# Mutating a minibinder against an LprI-like protein

The target is lysozyme inhibitor LprI-like N-terminal domain-containing protein.

Target sequence: MLKYVFFSLLLIPATATAEKLPPASEPLSDCTAPQTDPNAVHQCLFAMGDQVERDMVRAYLDAQAALAAFDQAFSRKADASASALLQSSQIAFEEYRKYHCAFPERLSLGGTAAINVTLSCRIDLTRSRIEQLQDYATAR

Starting binder sequence: DDIVDDIFEIVRMIRKGYSEDDVLEAIKELLRDHKDKINDLIKEELLRFFVERGVDKEDLRYVIFTYV

Backbone model:
């Protein structure tokens, strides 16, 4: 007597908690969730912005160190170097961030809410730049 | 010890209204403490970084490029 063995594929649902990426306004949302006072929200965003700026400076210096080692290993001239290109792209990023995030204040009648949107914009862009800089530091 | 922590301690000094002489002295200490990590490109970045935050460009240029 031959038995058929029905192989039921056990669908083990991987209920992995997906890592959520911040939405574009997430710094503002994070600072607004625990408080509604606009001055307290501003202080929260200012402190978060300081931390993110520190993280960017660290990521930038790490990337420069990695690219300087790469340039030396391949005897690149300073004007054609990966390090010089990174420097130019960082200057361009900081100029882009400055003007792009100024629009909330320029398009509004002013007030603390517009300043907080500007700060949130800067934090969002800077978090994305940090990821790019970290990729440069580890590109091998 | 950590160059980024030392950089941002100087930013704190500027925000608190320390004299430019005190700020320049702290920058000299930064350059001495992190000499092995500060090449000519990083010197130009430090000049740009602190001038943006209100340090006098000519005084800072002297400290970064002449004193060290």
């Amino acid at each position: 007597m031959l038995k058929y063995v029905f192989f039921s594929l056990l669908l083990i649902p991987a209920t992995a908690t997906a890592e959520k990426l911040p939405p574009a306004s997430e710094p503002l949302s994070d600072c607004t969730a625990p408080q509604t006072d606009p001055n307290a929200v501003h202080q929260c965003l200012f402190a978060m912005g300081d931390q993110v700026e520190r993280d960017m400076v660290r990521a930038y210096l790490d990337a420069q160190a990695a690219l300087a080692a790469f340039d030396q290993a391949f005897s690149r001239k300073a004007d054609a170097s990966a390090s010089a290109l990174l420097q130019s792209s960082q200057i361009a990023f900081e100029e882009y961030r400055k003007y792009h995030c100024a629009f909330p204040e320029r398009l509004s009648l002013g007030g603390t809410a517009a300043i907080n949107v500007t700060l949130s914009c800067r934090i969002d862009l800077t978090r994305s730049r940090i990821e790019q800089l970290q990729d440069y530091a580890t590109a091998r | 010890d950590d160059i980024v922590d030392d950089i941002f301690e100087i930013v704190r000094m500027i925000r608190k209204g320390y004299s430019e002489d005190d700020v320049l002295e702290a920058i000299k200490e930064l350059l001495r403490d992190h000499k092995d990590k500060i090449n000519d490109l990083i010197k130009e970045e430090l000049l740009r970084f602190f001038v943006e935050r209100g340090v006098d460009k000519e005084d800072l240029r002297y400290v970064i490029f002449t004193y060290v």

All structures and binding outcomes described here are computed predictions, not measurements.

1. Binder Glu44, in helix 3, only grazes target Gln87. What is the net effect on predicted binding when the starting design is altered to give the E44K variant? A net loss, so the mutation is dropped. Lys44 finds no lasting partner, although binder Glu45 gains a hydrogen bond to target Tyr60. So faint an original contact explains little, but losing the negative charge may matter.

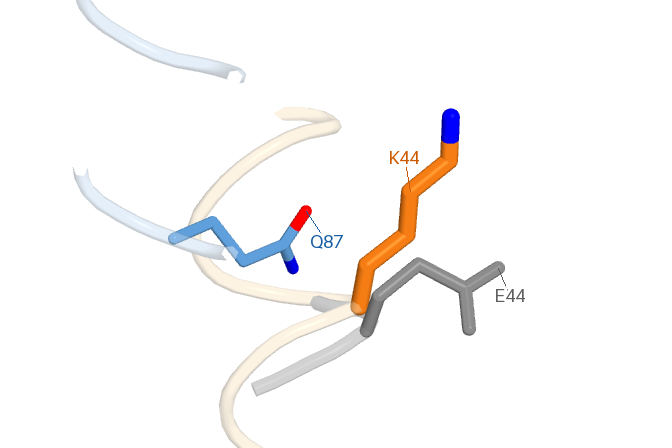
E44K beside target Gln87, with the old side chain in gray, the new one in orange and the target in blue. Only one of the repeated predictions is pictured each time, with dashes for its possible hydrogen bonds; a bond that most other predictions lack is treated as absent in the text.

2. Binder Phe49, also in helix 3, lightly brushes target Val57. Could you tell me whether F49M improves the predicted affinity? No, predicted affinity drops, and Phe49 stays. Met49 rests against Val57, as binder Val4 now does, so the contacts do not explain the loss. A rigid aromatic ring may suit this spot better than a flexible chain.

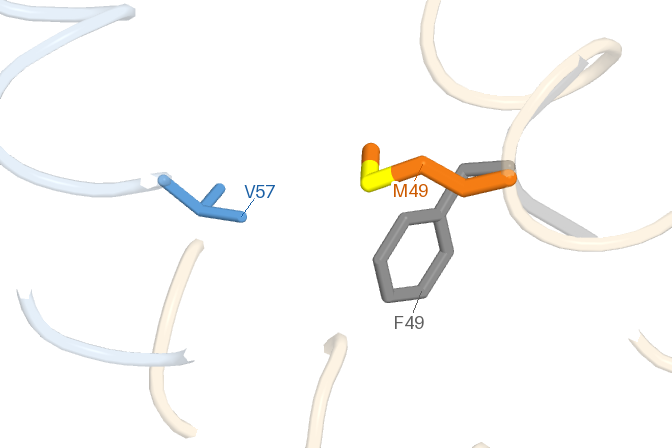
F49M beside target Val57.

3. Binder Leu41, in helix 3, lies against target Gln87. If the binder carried L41N, would its modelled binding get stronger? No, it is predicted to weaken instead, and the starting design stands. Asn41 still meets Gln87, but this short polar side chain probably covers less surface and costs more to withdraw from water.

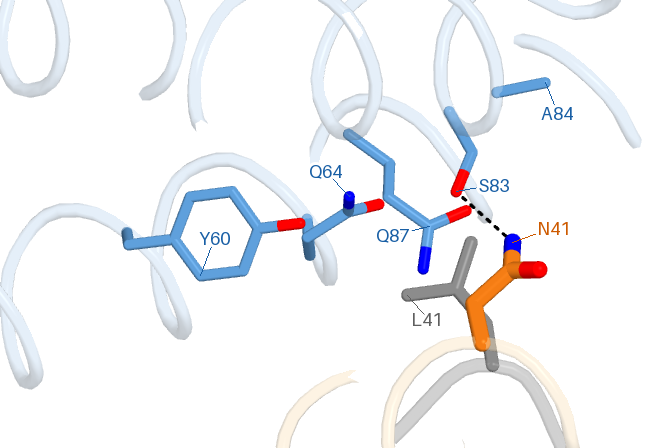
L41N among target Tyr60, Gln64, Ser83, Ala84 and Gln87.

4. Binder Val4, in helix 1, leans on target Arg58. Compared with the best design so far, does the V4A version have improved predicted binding? No, predicted binding declines, so Val4 is retained. Ala4 still touches Arg58, and binder Ile3 and Ile42 reach target Leu61, but binder Arg48 leaves target Ile91. Removing two methyl groups may loosen the local fit and shift how the helices sit.

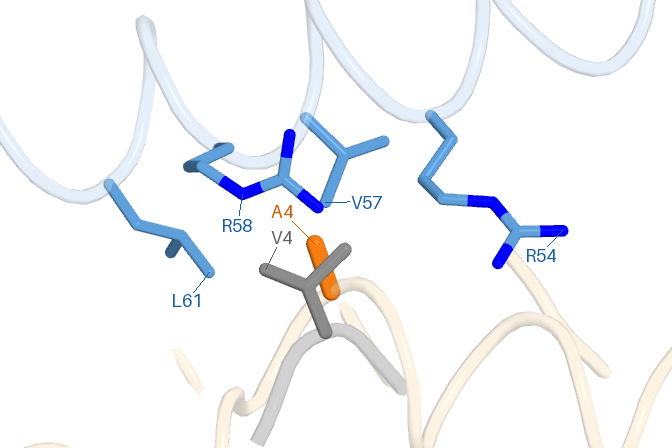
V4A among target Arg54, Val57, Arg58 and Leu61.

5. L41H again replaces the binder leucine that rests on target Gln87. What is its net effect on computed binding? A net gain, making this the best design so far. His41 nestles against target Ser83, Ala84 and Gln87 and hydrogen-bonds to Gln87. Binder Ile3 now meets target Leu61, and binder Ile42 meets target Leu61 and Gln64. Binder Glu45 gives up its hydrogen bond to Gln87, while binder Glu52 is no longer near the like charge of target Glu94. Histidine probably suits this partly polar patch by combining a flat packing surface with hydrogen-bonding nitrogens.

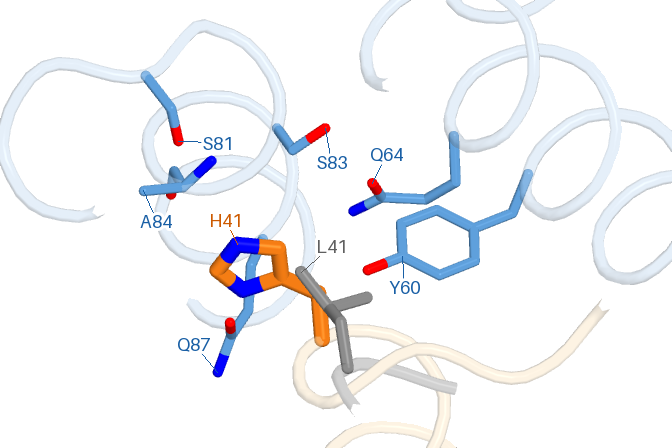
L41H among target Tyr60, Gln64, Ser81, Ser83, Ala84 and Gln87.

6. With His41 in place, binder Phe49 sits against target Val57. Can you say whether F49I improves the expected affinity? No, expected affinity falls, and Phe49 is kept. Ile49 hardly reaches Val57. Binder His41 loses target Ser83 and Ala84, and binder Ile3 loses target Leu61. Binder Val4 gains Val57, and binder Asp5 and Arg48 form salt bridges with target Arg58 and Glu53, respectively. Taken with the methionine result, this suggests that hydrophobicity alone cannot replace the ring's shape.

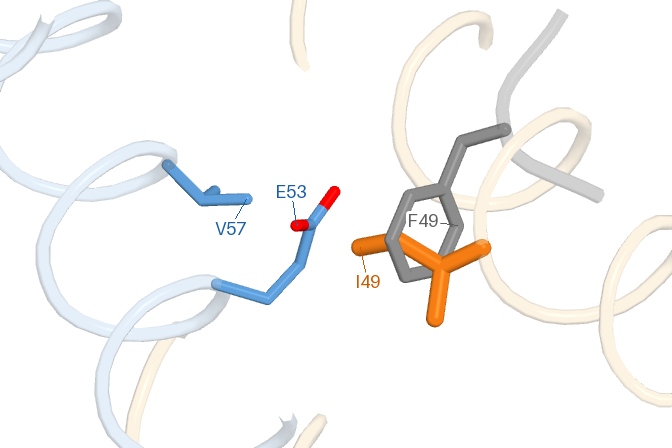
F49I beside target Glu53 and Val57.

7. In the best design so far, binder Glu44 lies against target Gln87. Would E44N make the predicted binding stronger? No, it would weaken greatly in the model, so Glu44 remains. Asn44 makes no stable contact, binder His41 loses target Ala84 and its hydrogen bond to Gln87, and binder Ile3 leaves target Leu61. New hydrogen bonds from binder Glu45 to target Tyr60 and Gln87 do not compensate. As lysine also fares poorly, glutamate's reach and charge together may help seat this part of helix 3.

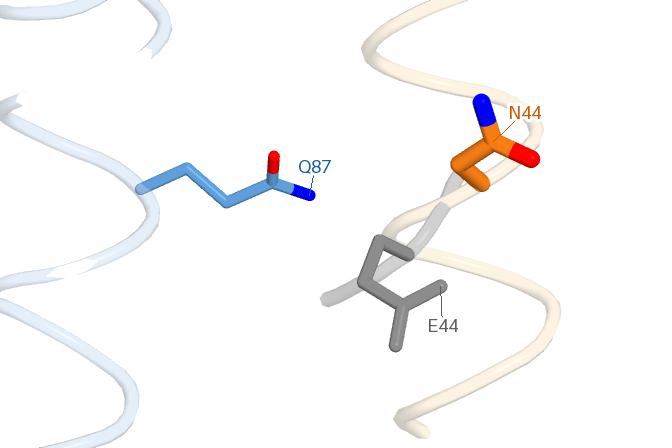
E44N beside target Gln87.

8. Binder Asp36, in helix 2, has no lasting contact with the target. Relative to the best design so far, does the D36S version show improved binding in the model? No, predicted binding is on a par, and the mutation is not carried forward. Ser36 is equally uninvolved, probably because this position lies outside the interface.

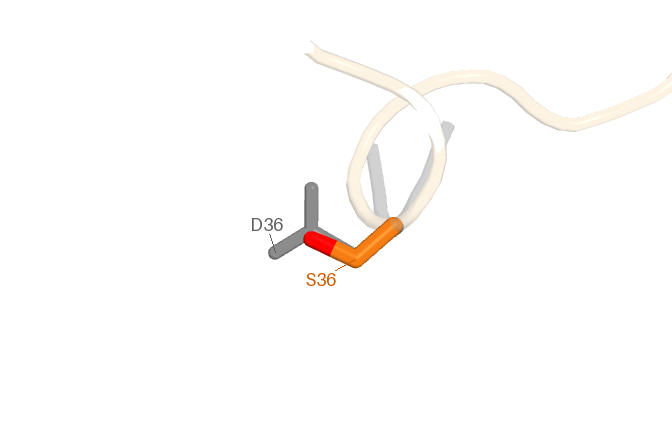
D36S, with no target residue near enough to be drawn.

9. Binder Ile42, in helix 3, touches target Leu61 and Gln64. What is the net effect on predicted binding of I42V? A net gain, and Val42 joins His41 in the best design so far. Valine keeps both partners, while binder His41 loses its hydrogen bond to target Gln87. The contacts do not account for the gain, though the smaller branched side chain may fit more comfortably.

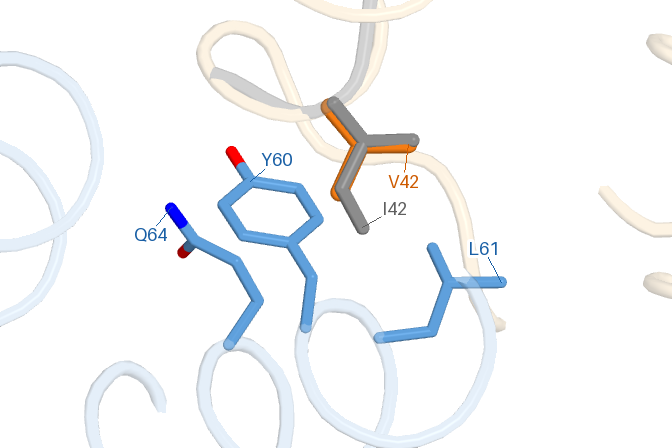
I42V beside target Tyr60, Leu61 and Gln64.

10. Binder Glu45, in helix 3, now rests on target Tyr60, hydrogen-bonds to target Gln87 and lies near the like charge of target Glu94. Could you tell me whether E45R improves the computed affinity? No, computed affinity drops sharply, and the mutation is discarded. Arg45 lies along target Tyr60 and Gln90 and forms a salt bridge with Glu94. However, binder Arg48 loses its own bridge to Glu94, and binder Glu52 comes near that acid. The new arginine may simply compete for an existing partner while crowding positive charge onto one face of the helix.

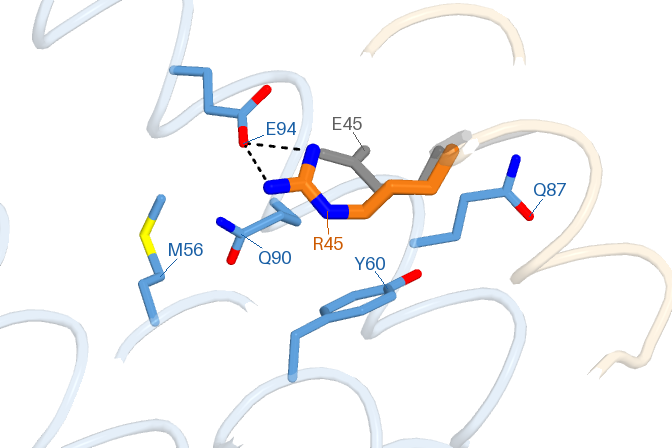
E45R among target Met56, Tyr60, Gln87, Gln90 and Glu94.

11. Binder Phe8, in helix 1, is cradled by target Glu53, Arg54 and Val57. If the binder carried F8N, would its predicted binding get stronger? No, it is expected to be far weaker, so Phe8 stays. The variant cannot be placed reliably on the target, leaving its contacts unknown. The ring probably anchors helix 1 by covering Val57 and the hydrocarbon stems of the charged residues, which a small amide cannot do.

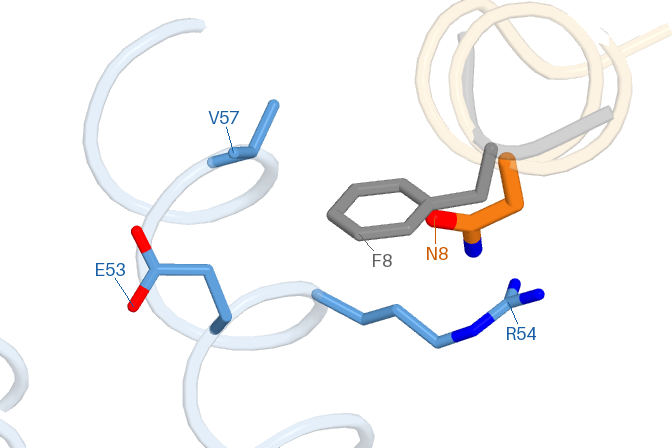
F8N laid onto the earlier design's pose, beside target Glu53, Arg54 and Val57.

12. Binder His41 contacts target Ser83, Ala84 and Gln87. Compared with the best design so far, does the H41E version have improved modelled binding? No, modelled binding declines steeply, and His41 is retained. Glu41 keeps Ser83 and Ala84 but loses Gln87, and binder Glu52 approaches target Glu94. A carboxylate is probably costly to bury against these uncharged residues, and like asparagine it lacks the ring's broad surface.

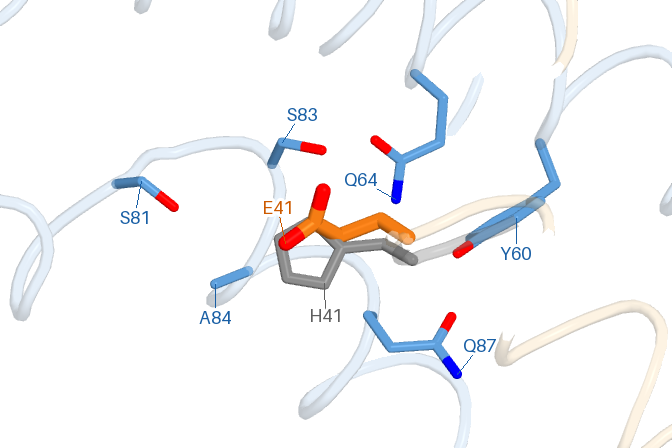
H41E among target Tyr60, Gln64, Ser81, Ser83, Ala84 and Gln87.

13. Binder Asn39, in the loop before helix 3, hydrogen-bonds to target Ser83. What net effect does N39L have on predicted binding? A large net loss, so Asn39 stays. Leu39 merely skims target Ala68. Binder His41 shifts from target Ala84 toward target Gln64, binder Val42 loses Gln64, and binder Ile3 loses target Leu61. Leucine's side chain cannot form the hydrogen bond, which may position this end of the helix.

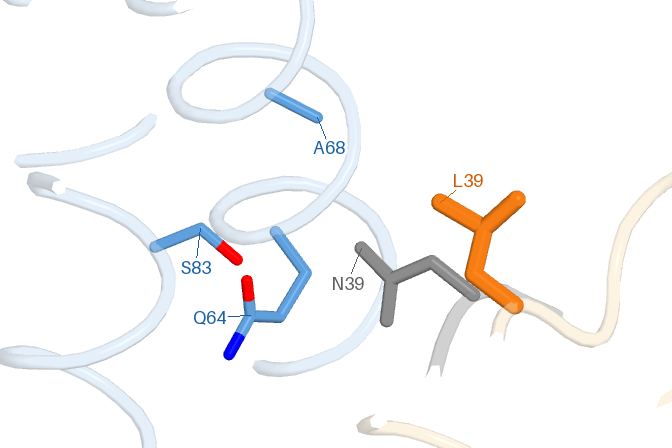
N39L among target Gln64, Ala68 and Ser83.

14. Binder Asp2, in the N-terminal loop, forms a salt bridge with target Arg58. Can you say whether D2A improves the predicted affinity? No, predicted affinity is steady, and the best design so far is unchanged. Ala2 has no regular partner. A salt bridge at a mobile chain end probably contributes little, since water competes for both charges.

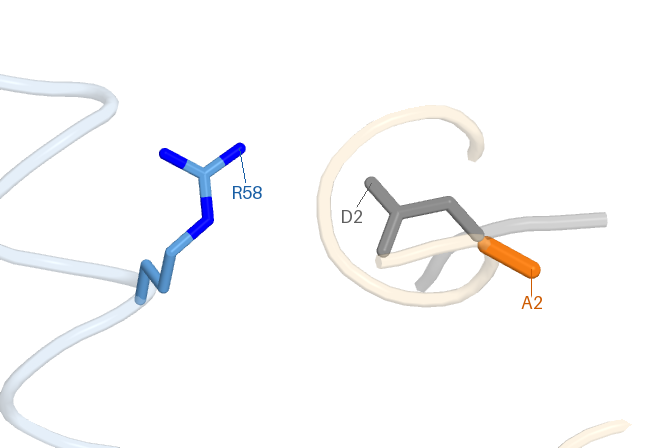
D2A beside target Arg58.

15. Binder Arg53, in helix 3, forms a salt bridge with target Glu53. Would the binder's computed binding get stronger if it carried R53E? No, it is predicted to weaken severely, so the arginine is kept. The new glutamate holds no target contact, and binder Arg15 loses its bridge to target Asp50, although binder Asp5 gains one to target Arg58. Turning attraction into repulsion probably unsettles the binder along this acidic stretch of the target.

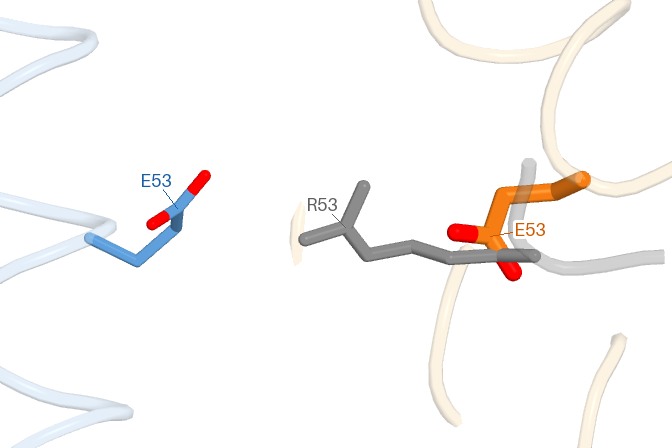
Binder mutation R53E opposite target Glu53.

16. N39D puts an acid in place of binder Asn39, the hydrogen-bond partner of target Ser83. Against the best design so far, does this version have improved predicted binding? No, predicted binding declines greatly, and Asn39 again remains. Asp39 makes no persistent contact, binder Val42 leaves target Gln64, and binder Glu52 nears target Glu94, though binder His41 regains its hydrogen bond to target Gln87. Both leucine and aspartate roughly match asparagine in size, which suggests that the neutral amide, able to donate a hydrogen bond, is what counts.

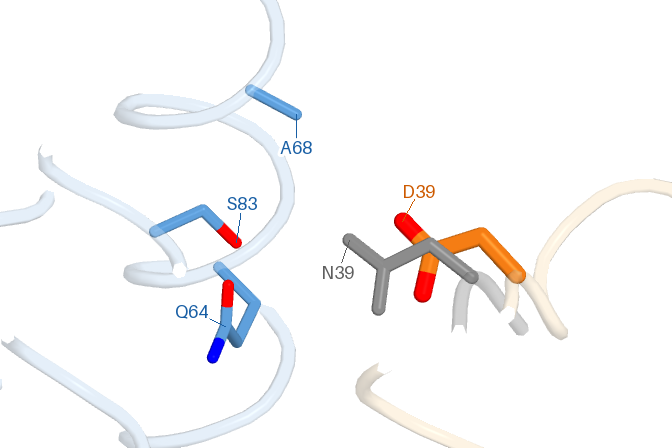
N39D among target Gln64, Ala68 and Ser83.

17. Binder Glu45 still touches target Tyr60 and hydrogen-bonds to target Gln87, close to target Glu94. What is the net effect on modelled binding of E45Y? A net gain, and the mutation is kept. Tyr45 spreads across target Val57, Tyr60 and Gln90. Binder His41 trades packing against Gln87 for a hydrogen bond to it and takes over target Gln64 from binder Val42, while binder Glu52 comes near Glu94. The neutral ring probably buries more surface and avoids both glutamate's repulsion from Glu94 and arginine's competition for it.

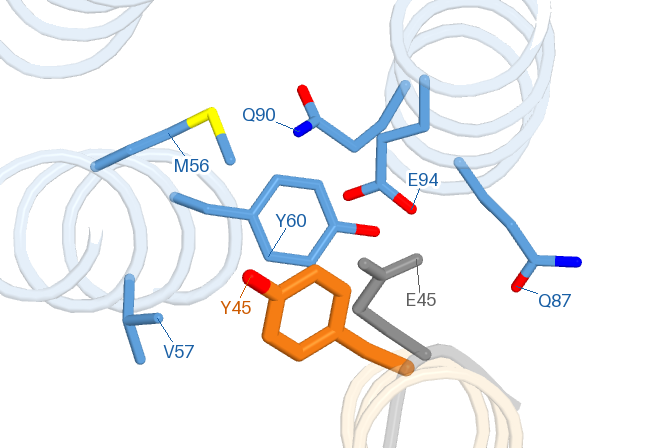
E45Y among target Met56, Val57, Tyr60, Gln87, Gln90 and Glu94.

The best design overall carries H41, V42 and Y45 from the mutations L41H, I42V and E45Y. It is predicted to bind far better than the starting design, through a confidently modelled interface.

Final binder sequence: DDIVDDIFEIVRMIRKGYSEDDVLEAIKELLRDHKDKINDHVKEYLLRFFVERGVDKEDLRYVIFTYV

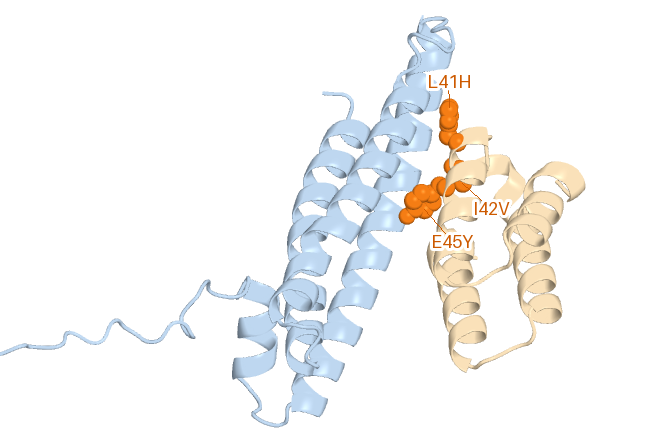
The whole final complex, with the target in pale blue, the binder in pale orange and the side chains that differ from the start as orange spheres.

On binder helix 1, the predictions favor aromatic Phe8 against target Glu53, Arg54 and Val57, and valine over alanine at position 4. In the loop they favor the amide of Asn39, near target Ser83. Along helix 3 they favor His41 at the target's Ser83, Ala84 and Gln87 patch, compact Val42 on target Leu61, Glu44 beside Gln87, and the rings of Tyr45 and Phe49 around Val57, with Tyr45 also covering target Tyr60.

The favored design also pairs binder Arg15, Arg48 and Arg53 with target Asp50, Glu94 and Glu53, respectively, though only Arg53 is tested directly. Binder positions 2 and 36 tolerate the small residues tried. The predictions argue against replacing the rings at binder positions 8, 41 and 49, removing the amide at 39 or the glutamate at 44, and placing arginine at 45 or an acid at 39, 41 or 53.